# Designing a minibinder against spindle and kinetochore-associated protein 2-like

The target was spindle and kinetochore-associated protein 2-like from Cyprinodontoidei.

Target sequence: MEPTVERLETMVLKSEADLDYIAKRLKLDLINHAAKEGCSSENNVMGMLENLRYIKEKHSLLRDQISKITDAQKESMETIRKRQSRAMELLKECQEASDLKAESFEGLGQESSMFLDWSEHS

Starting binder sequence: MSKRKERIKEIIEDLLERIEDLAEELAEIISNSGDESDSARELAEIAKELIIHLREVAFDMSELDNL

This is the structural model for those sequences.
Amino acid sequence: MEPTVERLETMVLKSEADLDYIAKRLKLDLINHAAKEGCSSENNVMGMLENLRYIKEKHSLLRDQISKITDAQKESMETIRKRQSRAMELLKECQEASDLKAESFEGLGQESSMFLDWSEHS
Amino acid sequence: MSKRKERIKEIIEDLLERIEDLAEELAEIISNSGDESDSARELAEIAKELIIHLREVAFDMSELDNL
Repeated sequence: MEPTVERLETMVLKSEADLDYIAKRLKLDLINHAAKEGCSSENNVMGMLENLRYIKEKHSLLRDQISKITDAQKESMETIRKRQSRAMELLKECQEASDLKAESFEGLGQESSMFLDWSEHS
Repeated sequence: MSKRKERIKEIIEDLLERIEDLAEELAEIISNSGDESDSARELAEIAKELIIHLREVAFDMSELDNL
């Protein structure tokens, strides 16, 4: 789920950058063309600029709509992450209390297999 | 949420049509202008990549919650 959200955000940012680049290059090319010929191709020039303006407006609307979906997904994931972080804090507190008891009241060390497995023994 | 996804699909379809028009105008410049064709060729390739990316966005939207 989160990889799909990241993919959407990346693609929208990439698309926006590409549109900005096309707009920049098209304006420079049209300025250079007009300077050389005195605007003999004005219909094509004006048509492309107007189409590009429309494209950028619609892409902004697309970006806004996608952001609403991804923001809702991020809010849900943030809530999940906060609960996971709190649970990890509680597990650490339990492990520390268990370790102190184990030094004076041994018998339960192996029950700690509920802890994370990457760096812990079971 | 499905209404928003349908609106996004409609926006993408409109964008694809317009970017295809832009790509066709750039290709016309390539055909008609010898000295300026490299610049127009680069922009046409970027416009084609935009089309691909927007179609991928539409696919990803269809897979997000409504499968």

Every structure and binding effect described here was predicted by computation, not measured.

## 1. I29Y

I29Y, in the binder's first helix, made predicted binding much stronger. Isoleucine had touched only target M48. Tyrosine kept that contact, reached V45 and hydrogen-bonded to target H33, its ring and hydroxyl apparently suiting a nonpolar patch with a polar edge. Although binder E56 lost its salt bridge to target R7, this candidate became the working design.

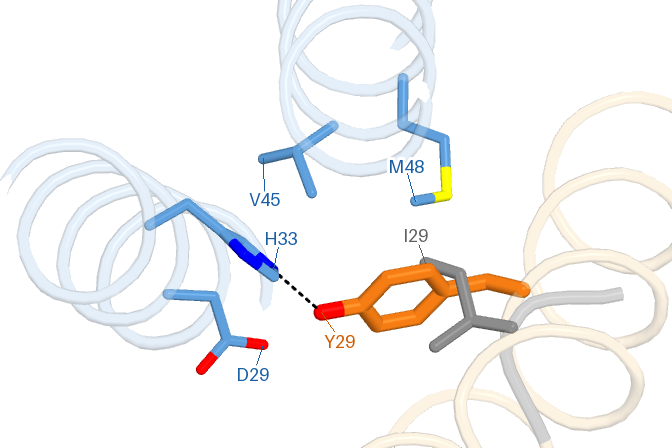
I29Y near target D29, H33, V45 and M48, with the old side chain gray, the new one orange and target residues blue. Only one of the repeated predictions is pictured each time, with dashes for its possible hydrogen bonds; the text follows the consensus of the predictions, so the two can differ.

## 2. L50I

L50I, in the second helix, left predicted affinity about the same. Both isomers lay against target S15, D18 and L19, suggesting that this site accepted either nonpolar shape. The working design kept leucine.

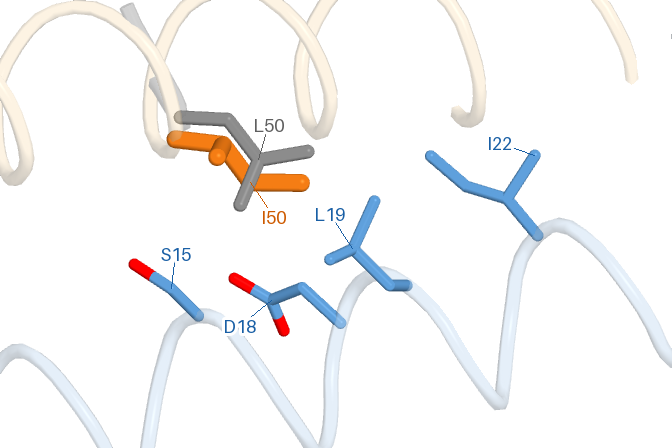
L50I beside target S15, D18, L19 and I22.

## 3. R4Y+L15E

R4Y+L15E, both in the first helix, gave a far poorer predicted binder and was discarded. Binder R4 had hydrogen-bonded to target Q65, while L15 had nestled among target I55, K58, H59 and L62. The candidate could not be placed reliably, so its contacts were unknown. Burying a charge at position 15 was a plausible cause, but neither substitution was tested alone.

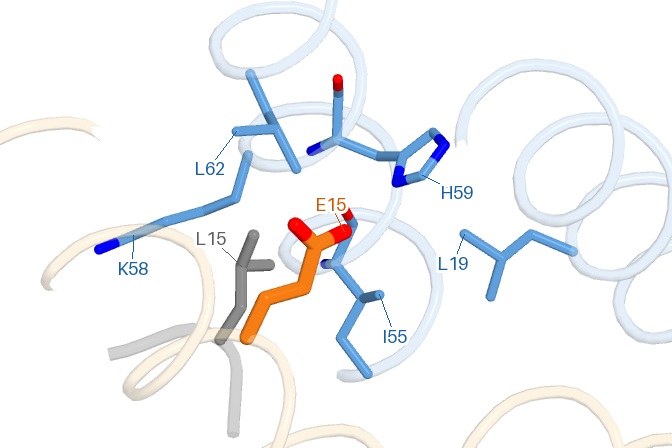
L15E with target L19, I55, K58, H59 and L62.

## 4. D21G+S39N

With D21G+S39N, predicted binding hardly changed. Position 21, in the first helix, only grazed target N51 before and after. In the second helix, asparagine preserved serine's hydrogen bond to target R25 and added some packing there, without evident benefit. Neither substitution was kept.

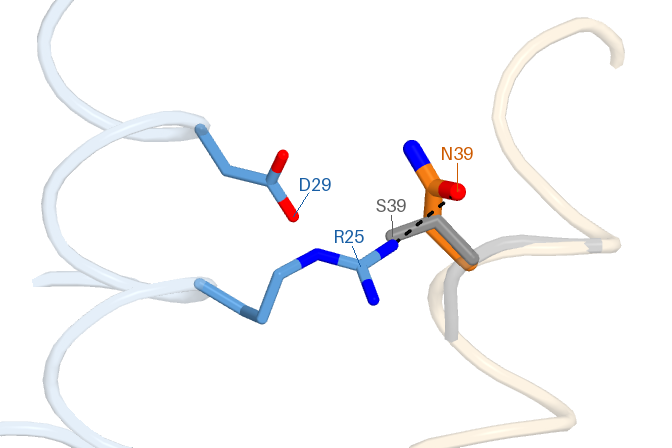
S39N near target R25 and D29.

## 5. R7K+R18M

The first-helix pair R7K+R18M had little effect on predicted affinity and was set aside. Binder position 7 lost a marginal contact with target Q65. Methionine at 18 still rested on target Y54 and I55, although the binder's hydrogen bonds to N51 and Y54 disappeared. Packing may have mattered more here than those bonds.

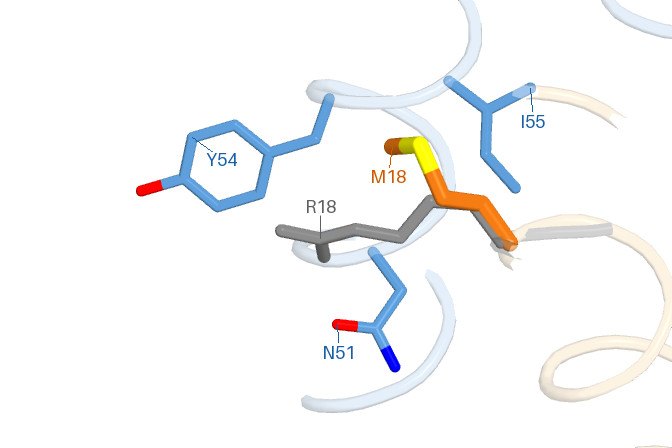
R18M beside target N51, Y54 and I55.

## 6. A47I

A47I, in the second helix, was neither a better nor a poorer predicted binder. Isoleucine merely brushed target I22, as alanine had, so its extra carbons apparently added no useful packing. Alanine stayed.

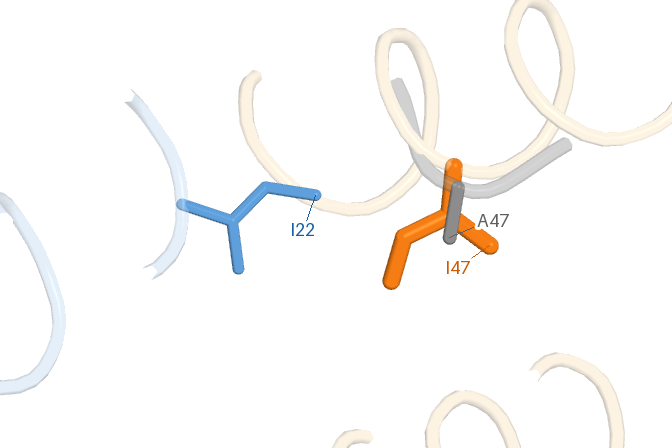
A47I next to target I22.

## 7. L50H

Predicted binding was far weaker with L50H, which was rejected. Leucine had covered target S15, D18 and L19, whereas histidine yielded no dependable model of the complex. Since isoleucine had been tolerated, the site probably needed an aliphatic side chain and could not accommodate a polar ring.

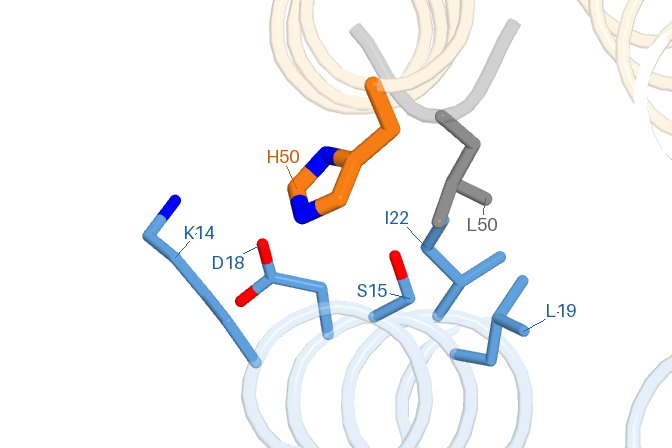
L50H with target K14, S15, D18, L19 and I22.

## 8. R4Y+R7K

R4Y+R7K lowered predicted affinity sharply and was dropped. Tyrosine retained arginine's contact with target I69 but lost Q65 and K68, while binder K7 settled against Q65. Binder I8 also lost contact with target I69. R7K had been tolerated in candidate 5, so suspicion fell on a poorly fitting ring at position 4, though R4Y was never isolated.

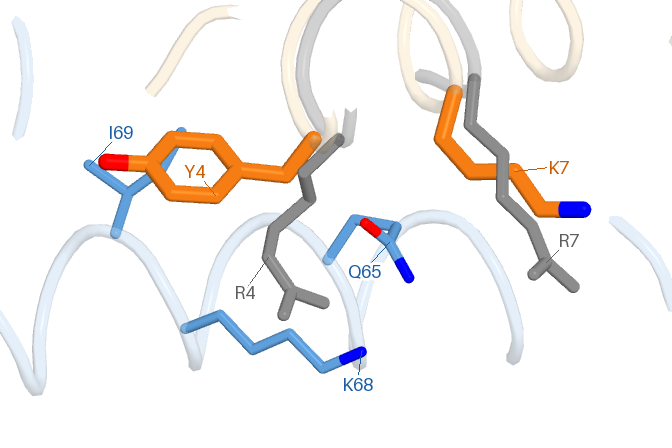
R4Y+R7K near target Q65, K68 and I69.

## 9. L50I+V57I

L50I+V57I, both in the second helix, produced a better predicted binder. Position 50 kept its partners, while isoleucine at 57 added target V12 to valine's contacts with L8 and M11. Because L50I alone had been neutral, the gain probably came from the larger nonpolar side chain at 57, alone or together with I50. Both entered the working design.

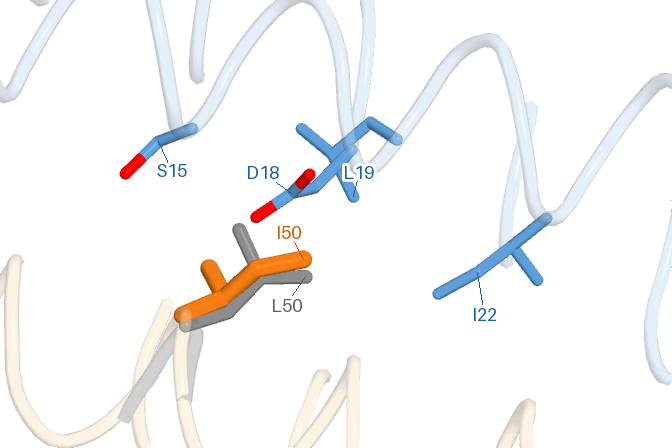
L50I among target S15, D18, L19 and I22.

## 10. S33H

After S33H, predicted binding was essentially unchanged. Serine, late in the first helix, had no consistent partner, whereas histidine reached target S41. This peripheral contact seemed to add little, and the substitution was not retained.

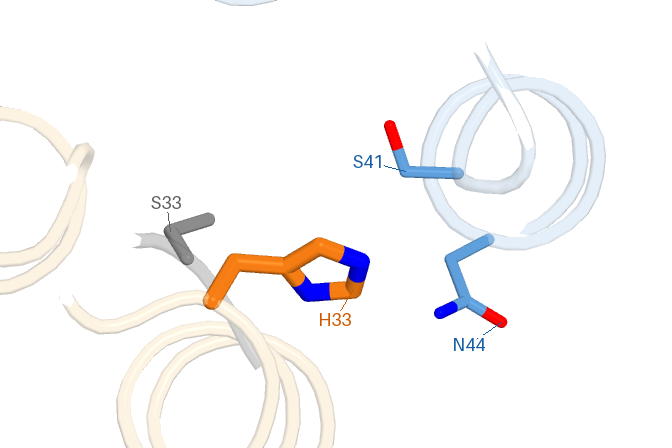
S33H near target S41 and N44.

## 11. H53S

H53S, in the second helix, gave similar predicted affinity. Histidine had leaned on target M11 and K14, but serine scarcely reached M11, and binder I57 lost target V12. A new salt bridge between binder E49 and target K14 may have compensated. The working design kept histidine.

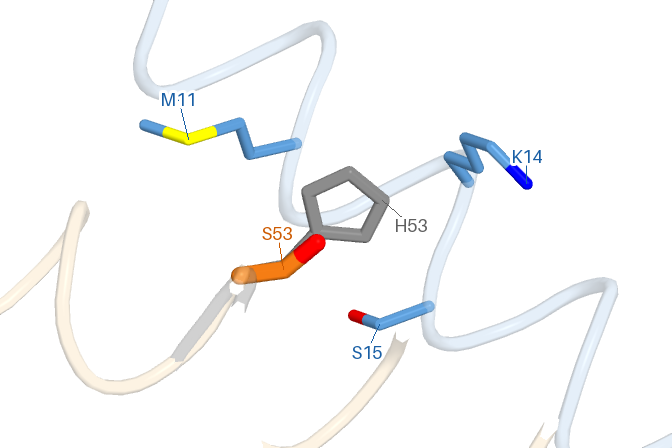
H53S beside target M11, K14 and S15.

## 12. A47L

A47L made predicted binding stronger and was carried forward. Leucine packed against target I22, which alanine and isoleucine had only skimmed, perhaps because branching farther from the backbone put its bulk within reach.

Changes elsewhere may also have contributed. Binder E25 and H53 gained hydrogen bonds to target N51 and S15, respectively, and binder I57 exchanged target V12 for I66.

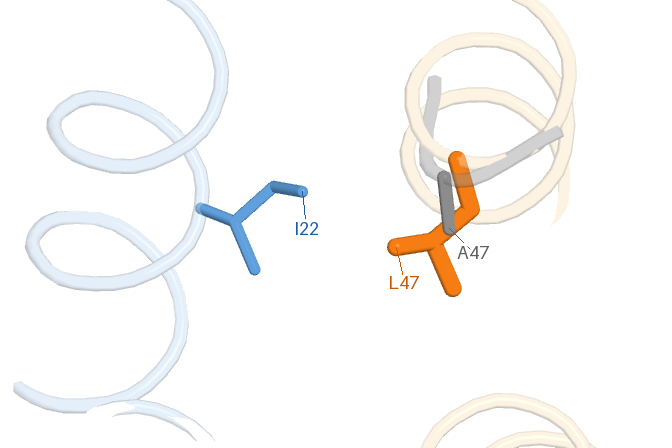
A47L next to target I22.

## 13. I46L

Predicted affinity held steady with I46L, in the second helix. Leucine met the same target residues as isoleucine, D18, Y21 and I22, so the branch point seemed unimportant here. The substitution was not adopted.

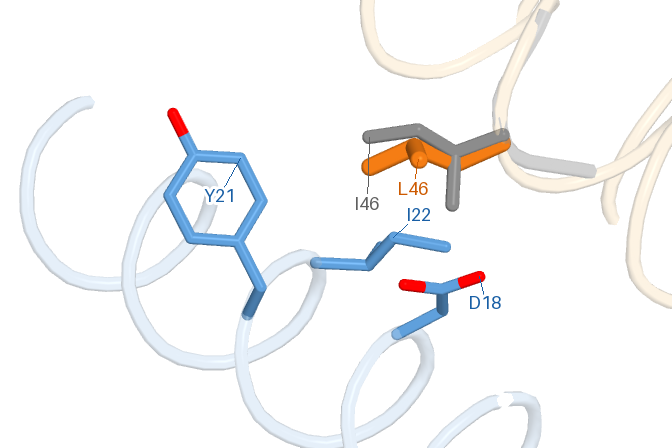
I46L with target D18, Y21 and I22.

## 14. R18K

R18K yielded a comparable predicted binder. Lysine maintained the packing against target Y54 and I55 and the backbone hydrogen bond to N51, but lost arginine's other bond to N51. As with methionine, a long, flexible side chain appeared sufficient. Arginine remained.

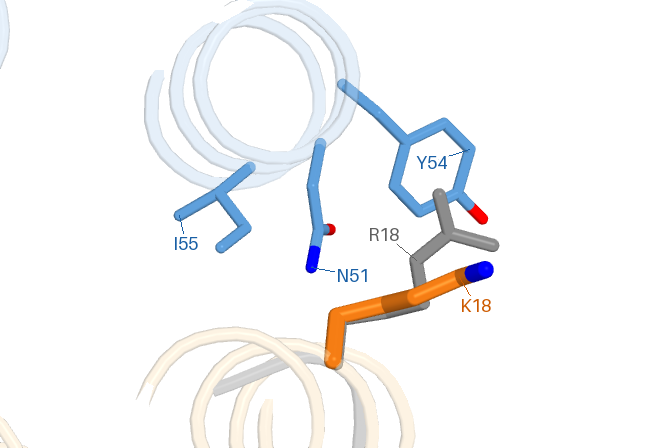
R18K beside target N51, Y54 and I55.

## 15. E25L+I50N

With E25L+I50N, one substitution in each helix, predicted affinity was much lower. Binder E25 had contacted target M48 and N51, and I50 had lain against target S15, D18 and L19. No trustworthy bound arrangement emerged, and the pair was discarded. A polar residue at 50 echoed L50H, although E25L could have shared the blame.

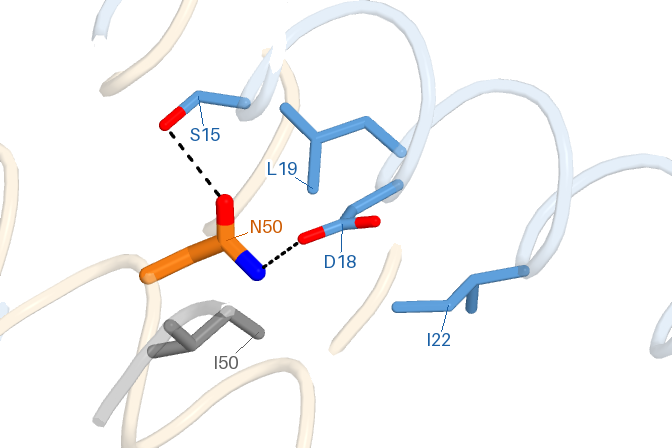
I50N with target S15, D18, L19 and I22.

## 16. K9I+E25Q

K9I+E25Q, in the first helix, made no appreciable difference to predicted binding. Neither residue at position 9 engaged the target consistently, and glutamine reproduced glutamate's packing against target M48 and hydrogen bond to N51. The working design stayed as it was.

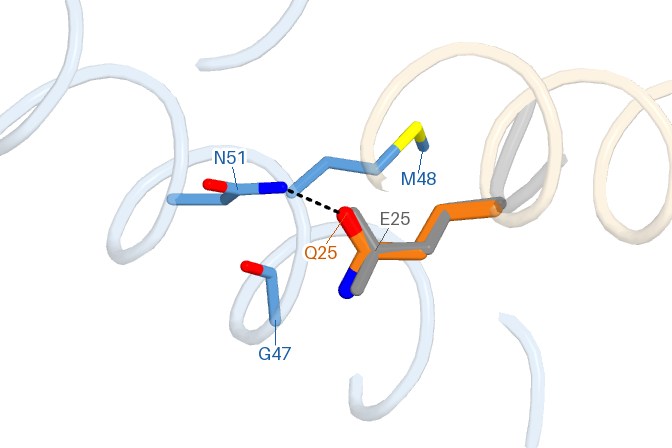
E25Q near target G47, M48 and N51.

## 17. E25Q

E25Q alone left predicted affinity level and was not kept. The contacts with target M48 and N51 again survived, suggesting that they did not require a negative charge.

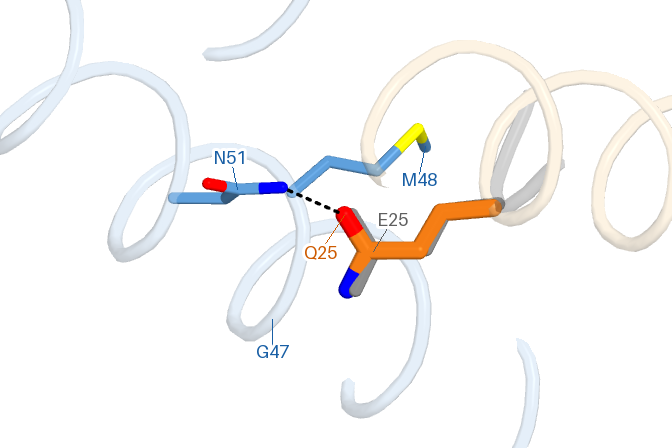
E25Q beside target G47, M48 and N51.

## 18. R4T+S39K

Predicted binding was about as strong with R4T+S39K, and neither substitution was adopted. Threonine touched target Q65 and I69, giving up arginine's hydrogen bond to Q65 but also its closeness to the like-charged K68. Binder K39 held target R25, serine's former partner, through a backbone hydrogen bond. Arginine thus seemed dispensable at position 4, hinting that tyrosine's bulk had been the difficulty in candidate 8.

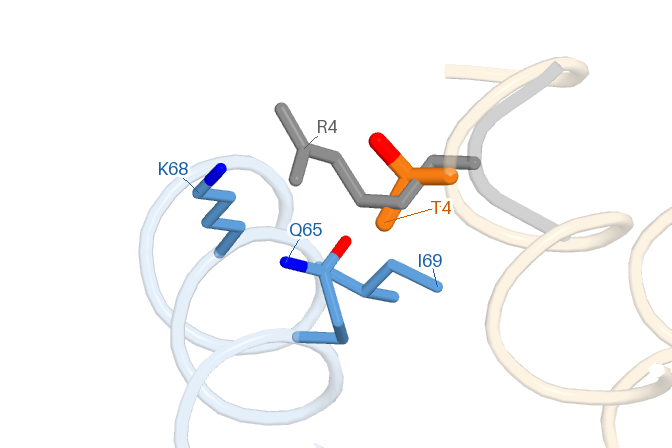
R4T near target Q65, K68 and I69.

## 19. I11Y+E42W

I11Y+E42W was a much poorer predicted binder and was rejected. In the first helix, tyrosine kept isoleucine's contacts with target L61 and L62 and added Q65. In the second, tryptophan traded glutamate's salt bridge with target R25 for packing against Y21. Binder E25 also lost its hydrogen bond to target N51. Crowding or the lost polar interactions could have been responsible, but the substitutions were not separated.

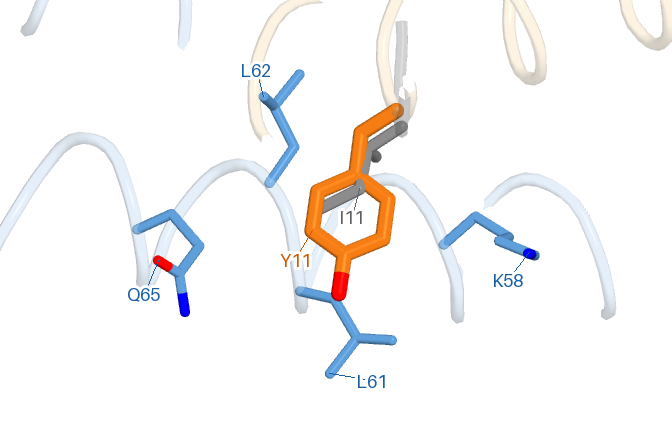
I11Y with target K58, L61, L62 and Q65.

## The final design

The best design was candidate 12, which carried I29Y+A47L+L50I+V57I and had far higher predicted affinity than the start.

Final sequence: MSKRKERIKEIIEDLLERIEDLAEELAEYISNSGDESDSARELAEILKEIIIHLREIAFDMSELDNL

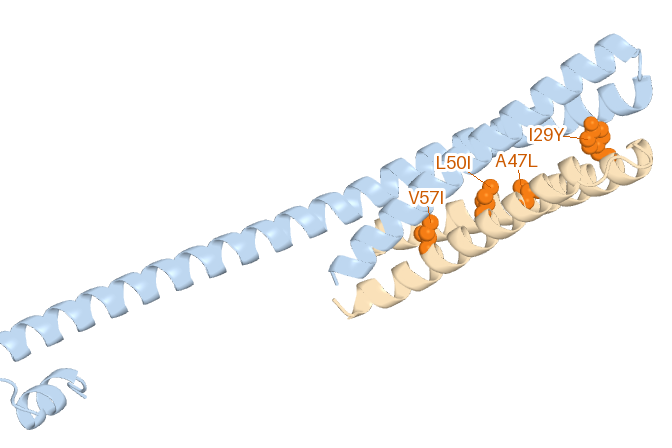
The final complex, with the target pale blue, the binder pale orange and the substituted side chains as orange spheres.

## What this target wanted from a binder

The predictions favored two helices with closely fitting nonpolar faces. On the first, binder I8, I11, L15, I19 and L22 covered the target stretch from M48 to I69. Tyrosine at 29 gave the largest gain, and in the final model it combined packing against target V45 and M48 with hydrogen bonds to D29 and H33.

On the second helix, the predictions favored aliphatic side chains: leucine at 47 against target I22, leucine or isoleucine at 46 and 50, and isoleucine at 57 against target L8 and M11, tested only alongside I50. Binder positions 18, 33, 39 and 53 tolerated the replacements tried, and 25 accepted glutamine.

The predictions argued against a polar residue at 50. Less certainly, since the evidence came from paired substitutions, they also disfavored a charge at 15 and bulky aromatic rings at 4, 11 or 42.